Minibinder replacements against a bacterial DUF86 domain-containing protein

Target, a DUF86 domain-containing protein from Bacteria (possibly one domain of it): MGRFMSVQFSEDIILAKAAAVRKCVRVIRKLWFENDPVVPDWVRLDVTVLNLQRAVEACVDLANHLIATNSWGLAGSAIESIGMLVDNQLIPPSEIPVYRGMIGFRNIAVHNYRDVDQAIVTGIVHDHLGDLERFAALVLEATVNRG

Starting binder: MVEETKKKLKKVSQEMQRLGWQIGKASKDPEKVKKLEKKLKEKVKLFKEYIEYLIKNGVNAEEYKKALKEAEKFLKDLEN

In silico complex, binder last:
């Protein structure tokens, strides 16, 4: 079902958070795939973790904003907030595991920046940056860019 | 020993991070989530024990305590 229900939102909040997601992903892509800038591995890892954390937080902020402004209920957690977007047909159910995986990782890794699991970070960089961009695009399509 | 405990803490922290990722991804499979949640509870308990040891030995553990709080909140949220 590709229909978009009438959705209430603040344009400024949507644009700012979607831009934050895209900016964070661009920083990571430059570091890993363009060598821009060339930095020691530990700097690349730290900046990557910071930007992944910011991107995930922006995605959760988008979800919480839409839930609140549309009175879709009360989310007790970031993972629940993502599920409510599926319930309201903004996100396909097939994409939930990746977003929830990133949230689960972020919740544990916050405040442990020096002890981050590099294999998880590397996997997200190679396989899942597009999923973050797609989240932002789906929200924009349902709100600001609604046809 | 303090340095050995710091190394164990780092390893447990990374195991917890892997479990957090796995639990999120497994959300569609309740039996897998229950198994992973049990493992995470065991690691969080161990993480807490290492933090307490470091505190008793005069190590500043404020960031570790914040990480523990977040992990405990994550576990509590899974039960809801």
């Amino acid at each position: 079902m590709g229909r978009f229900m009438s959705v209430q939102f603040s344009e400024d909040i949507i644009l700012a958070k979607a831009a934050a997601v895209r900016k964070c992903v661009r920083v990571i892509r430059k570091l890993w795939f363009e060598n821009d800038p060339v930095v020691p591995d530990w700097v690349r890892l730290d900046v990557t973790v910071l930007n992944l954390q910011r991107a995930v937080e922006a995605c959760v902020d988008l979800a919480n904003h839409l839930i609140a402004t549309n009175s879709w209920g009360l989310a007790g957690s970031a993972i629940e907030s993502i599920g409510m977007l599926v319930d309201n047909q903004l996100i396909p159910p097939s994409e939930i595991p990746v977003y929830r995986g990133m949230i689960g990782f972020r919740n544990i890794a916050v405040h442990n920046y020096r002890d981050v699991d590099q294999a998880i970070v590397t996997g997200i960089v190679h396989d899942h940056l597009g999923d973050l961009e797609r989240f932002a695009a789906l929200v924009l399509e349902a709100t600001v860019n609604r046809g | 020993m303090v340095e050995e405990t710091k190394k164990k803490l780092k390893k447990v922290s990374q195991e917890m991070q892997r479990l957090g990722w796995q639990i999120g991804k497994a959300s569609k499979d309740p039996e897998k989530v229950k198994k992973l949640e049990k493992k995470l509870k065991e690691k969080v308990k161990l993480f807490k024990e290492y933090i307490e040891y470091l505190i008793k030995n005069g190590v500043n553990a404020e960031e570790y305590k914040k990480a523990l709080k977040e992990a405990e909140k994550f576990l509590k949220d899974l039960e809801n």

All structures and binding outcomes here were computational estimates, and none was measured.

Mutant 1. D77H replaced an aspartate in binder helix 3 that rested against target S77. Verdict on scoring: a predicted loss, so the starting design remained the running best. H77 still touched S77 and added a hydrogen bond to the backbone of target G76, while binder W21 lost contact with target I120. These shifts did not clearly explain the loss.

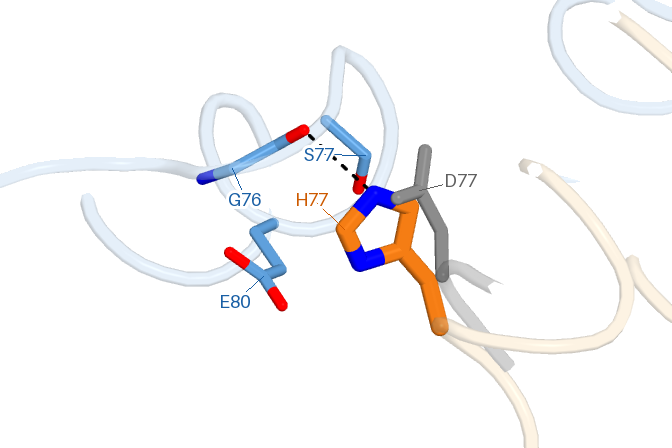
D77H near target G76, S77 and E80, with the old side chain in gray, the new one in orange and target residues in blue. Each close-up shows one of several predicted models, with close polar atoms joined by dashes; some don't hold up in repeat predictions, and the text doesn't count them.

Mutant 2. K66G/A71W changed binder helix 3, where K66 lay against target H111 and A71 grazed target I108. The mutant's predicted affinity sank far below that of the running best. No reliable bound arrangement emerged. Tryptophan may have crowded I108, or glycine may have loosened the helix, but the effects could not be separated.

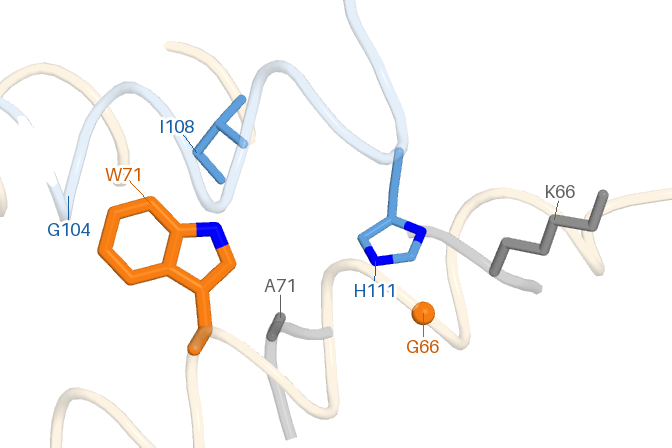
K66G/A71W with target G104, I108 and H111.

Mutant 3. G20H/G24Y replaced two glycines in binder helix 1. G20 lightly touched target G101, G104, F105 and I108, and G24 skimmed target P97, R100 and G101. The pair was predicted to reduce affinity sharply. The binder could not be placed with confidence. Glycines facing glycines let helices approach closely, so one or both rings probably lacked room.

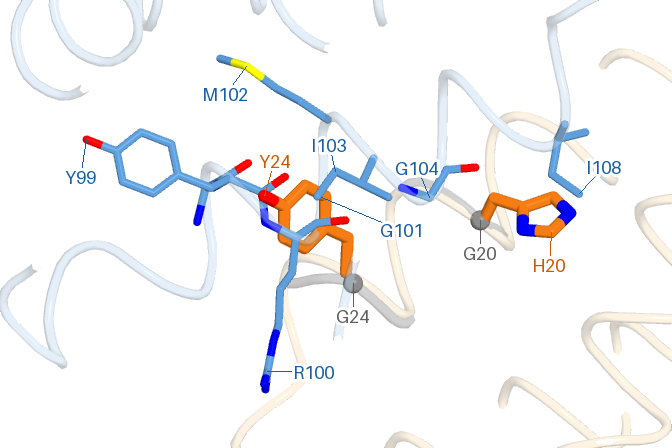
G20H/G24Y laid onto the earlier design's pose, with target R100, G101, G104 and I108.

Mutant 4. E70D shortened an acidic side chain in binder helix 3 that leaned on target V110. Entry for this mutant: a predicted improvement, carried forward as the running best. D70 lay against target H111 and hydrogen-bonded to it, and binder A67 gained contact with target N112. The shorter chain plausibly positioned its carboxylate better for the histidine in this design.

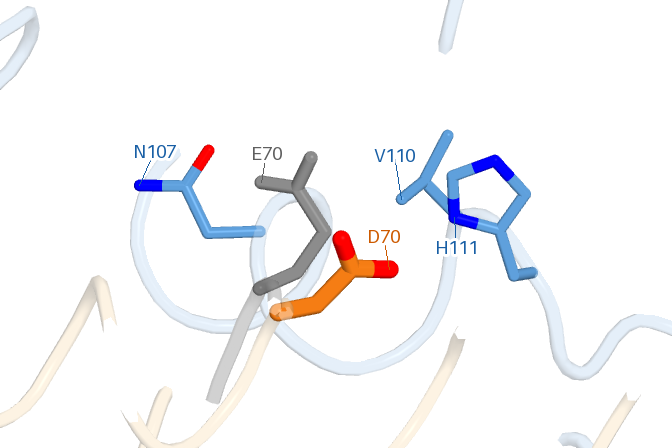
E70D with target N107, V110 and H111.

Mutant 5. G20F/E63D changed the binder glycine near target G101, G104, F105 and I108, along with a helix 3 glutamate that formed a salt bridge with target R114. Scored against the running best, the verdict was a large predicted loss. There was no dependable complex to inspect. Crowding by phenylalanine seemed likely, although this pair could not exclude a cost from shortening the acid.

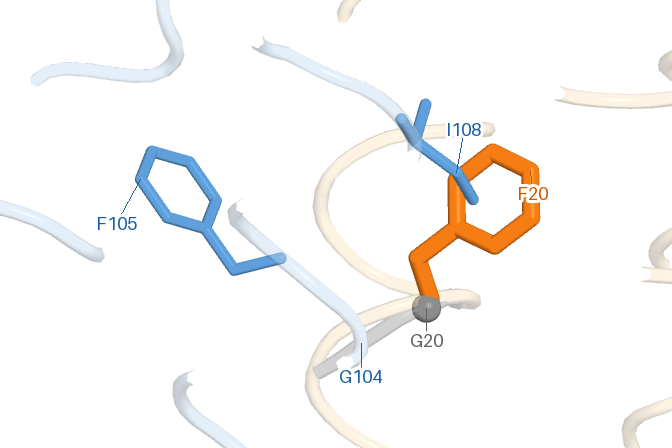
G20F laid onto the earlier design's pose, with target G104, F105 and I108.

Mutant 6. M16W enlarged a residue in binder helix 1 that sat against target I108. Predicted affinity fell below that of the running best. W16 still met I108, and binder D70 gained hydrogen bonds to the backbone of target V110 and H111. However, binder S13 and A67 lost their contacts with target N112, and binder F74 left target I79. The bulky indole may have shifted the binder in a way that flexible methionine did not.

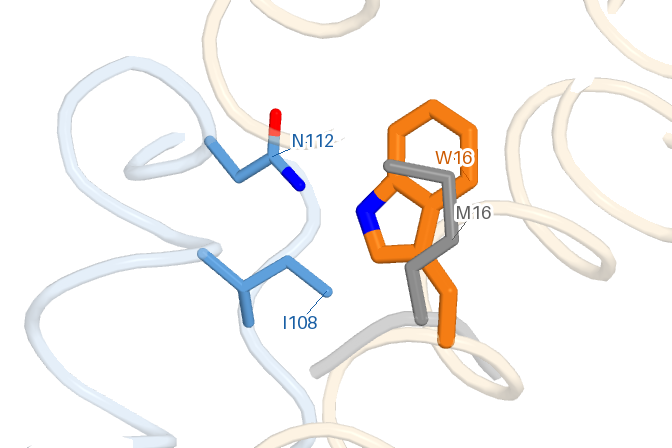
M16W with target I108 and N112.

Mutant 7. K35E reversed a charge in binder helix 2, at a position with no persistent target contact. The replacement was predicted to be neutral for affinity and was not kept. E35 also made no lasting contact, which probably explained why its charge mattered little.

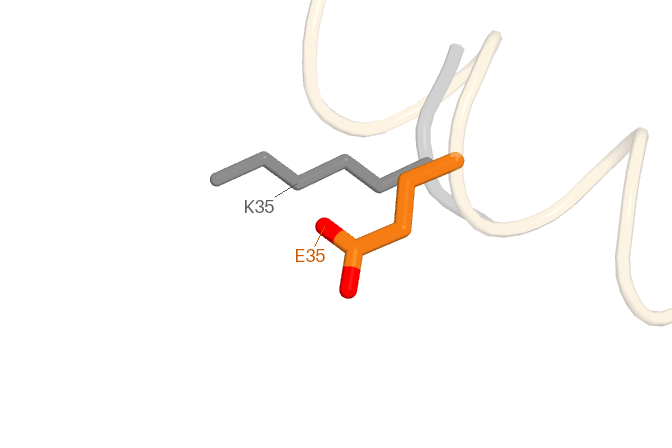
K35E, with no target residue close enough to be drawn.

Mutant 8. R18V replaced an arginine in binder helix 1 that formed a salt bridge with target D117 and lay against target I120. Entry for this mutant: a severely impaired binder in the prediction. Its position on the target was uncertain. Valine has neither the charge nor the reach to pair with D117 and is less suited to helices, any of which could have contributed.

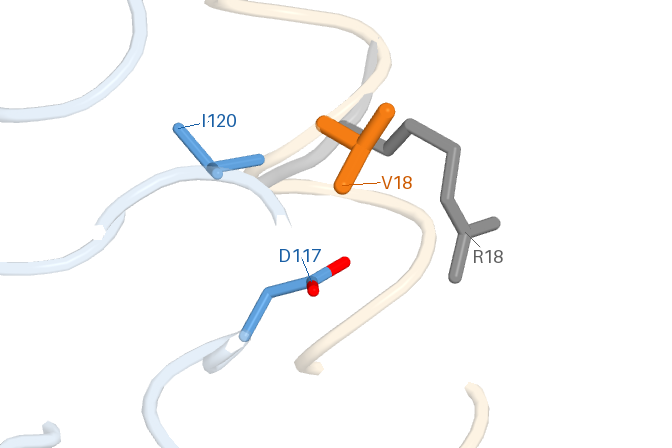
R18V laid onto the earlier design's pose, with target D117 and I120.

Mutant 9. Q17Y/A67V changed binder helices 1 and 3. Q17 nestled among target F105, I108, A109, V116 and D117 and hydrogen-bonded to the backbone of D115 and D117, while binder A67 touched target N112. Verdict on scoring: a large predicted loss. No convincing complex resulted. Tyrosine may have been too large for the glutamine's site, but valine could also have disturbed helix 3.

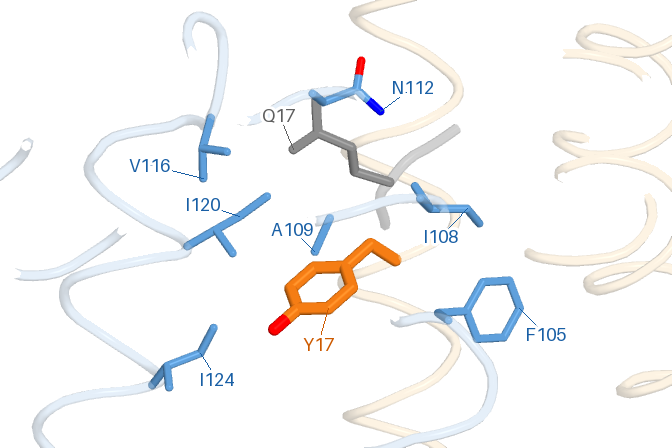
Q17Y with target F105, I108, A109, N112 and V116.

Mutant 10. K66I replaced the binder lysine resting on target H111. Predicted affinity stayed level with that of the running best, and K66 was retained. I66 made the same contact, suggesting that a hydrocarbon surface was enough there and the positive charge was dispensable.

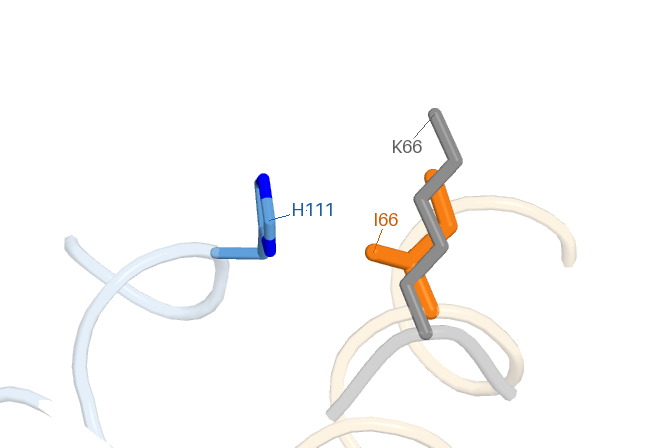
K66I with target H111.

Mutant 11. Q17N shortened the binder glutamine that reached both the target helix around F105 and the loop from D115 to D117. The replacement was neutral for computed affinity and was not carried forward. N17 hydrogen-bonded to the backbone of target F105 and D117 and touched F105 and V116. Its binder neighbours changed partners on the target: K10 moved from D115 to R114, S13 from N112 to the D115 backbone, and Q14 from the V116 backbone to that of R114. A smaller amide apparently allowed a comparable network.

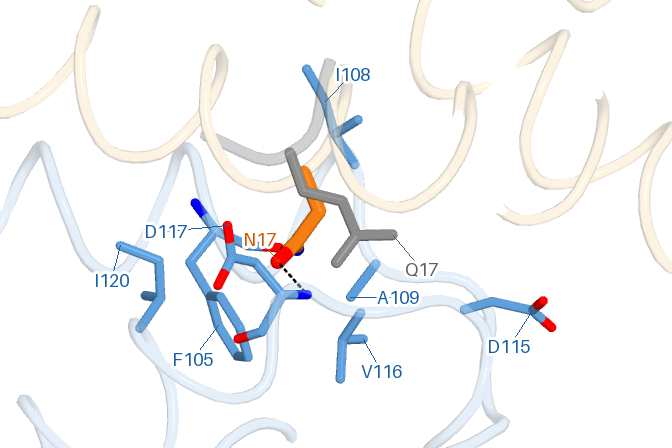
Q17N with target F105, I108, A109, D115, V116 and D117.

Mutant 12. K25H/K28A replaced two binder lysines. K25, in helix 1, brushed target P97, R100 and G101, while K28, in the following loop, touched target P97 and hydrogen-bonded to the backbone of target P93. Entry for this mutant: a predicted improvement, which joined E70D in the running best. H25 settled against P97, A28 had no stable contact, and binder W21 lost contact with target I120. The ring against proline, or less positive charge near target R100, may have helped, but neither replacement was tested alone.

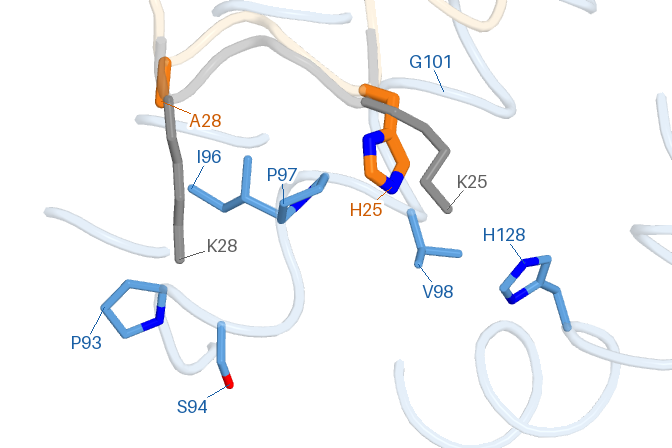
K25H/K28A with target P93, I96, P97 and G101.

Mutant 13. G24L added a side chain where binder helix 1 just reached target I79, P97, R100 and G101. Scored against the running best, the verdict was a large predicted loss. No trustworthy binding geometry was found. As a lone replacement, it supported the inference that position 24 had little room for bulk.

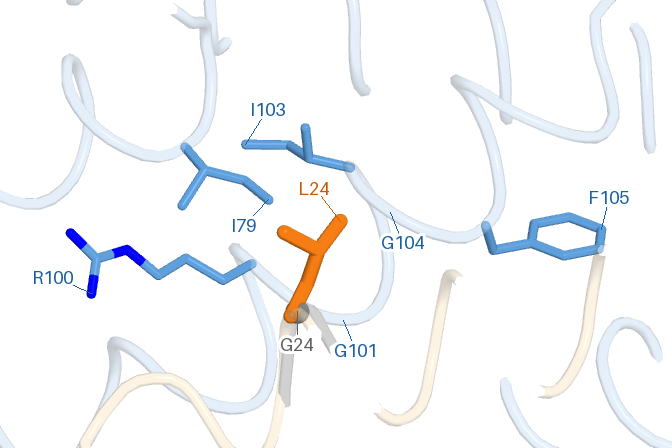
G24L laid onto the earlier design's pose, with target I79, R100, G101 and G104.

Mutant 14. G20F, this time alone, replaced the binder glycine bordering target G101, G104, F105 and I108. Predicted affinity dropped far below that of the running best. The complex could not be modelled reliably. Phenylalanine was therefore sufficient for a large loss without E63D, probably because it held the helices apart.

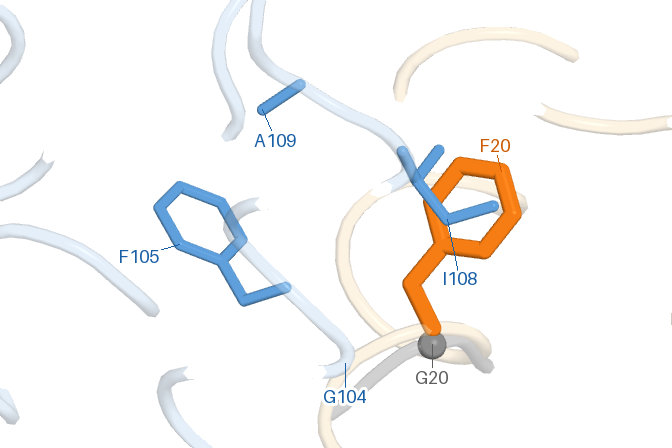
G20F laid onto the earlier design's pose, with target G104, F105, I108 and A109.

Mutant 15. D70E restored the original glutamate where the binder's aspartate touched and hydrogen-bonded to target H111. The replacement was predicted to leave affinity about the same, and D70 stayed. E70 returned to target V110, and binder E63 lost its salt bridge with target R114. The contacts did not explain why undoing an earlier gain was neutral, though aspartate's advantage may have faded once K25H/K28A was present.

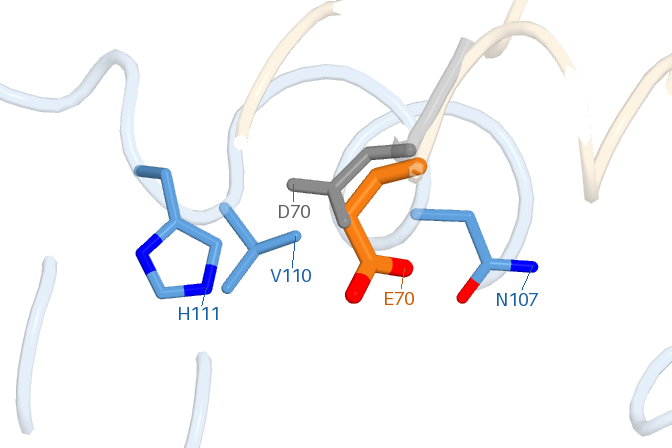
D70E with target N107, V110 and H111.

Mutant 16. E63S replaced the binder glutamate paired with target R114. Entry for this mutant: an equivalent binder by prediction, leaving the running best unchanged. S63 only grazed target H111. The salt bridge apparently contributed little, as is common where water competes for both charges.

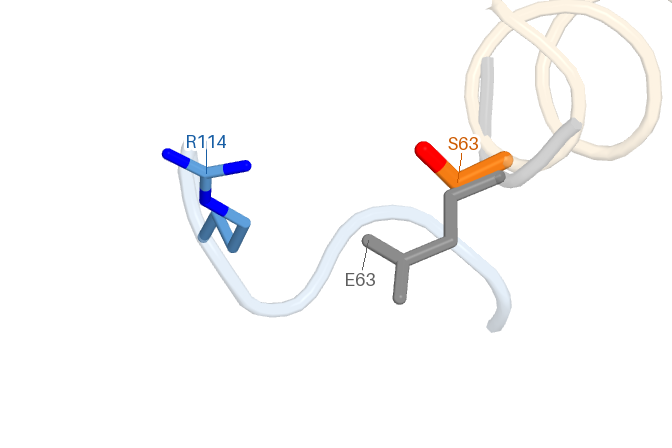
E63S with target R114.

The best design overall was K25H/K28A/E70D, predicted to bind far better than the start and with a confidently modelled interface.

Final binder: MVEETKKKLKKVSQEMQRLGWQIGHASADPEKVKKLEKKLKEKVKLFKEYIEYLIKNGVNAEEYKKALKDAEKFLKDLEN

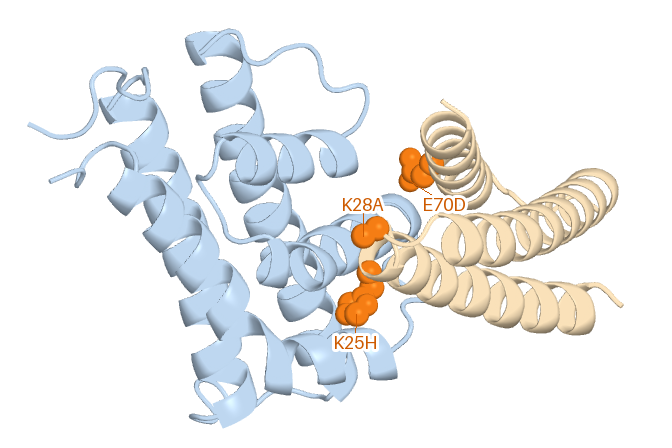
The whole final complex, with the target in pale blue, the binder in pale orange and side chains that differ from the start as orange spheres.

For this target, the predictions favored a binder whose helix 1 lay close against the target helix bearing G101 and G104, with glycine at binder positions 20 and 24. They also favored arginine at 18 for target D117, methionine over tryptophan at 16 for target I108, and an amide at 17, either glutamine or asparagine, to bond with the target backbone. Histidine at 25, against target P97, was favored together with alanine at 28. Binder W21, near target M102, F105 and I124, and binder F74, near target I79 and I108, supplied aromatic packing but were never varied.

Parts of binder helix 3 were more tolerant. Aspartate at 70 beat or matched glutamate, position 66 accepted isoleucine, and position 63 accepted serine, although aspartate was preferred to histidine at 77. The predictions most clearly disfavored bulk at 20 or 24, valine at 18, and the pairs K66G/A71W and Q17Y/A67V.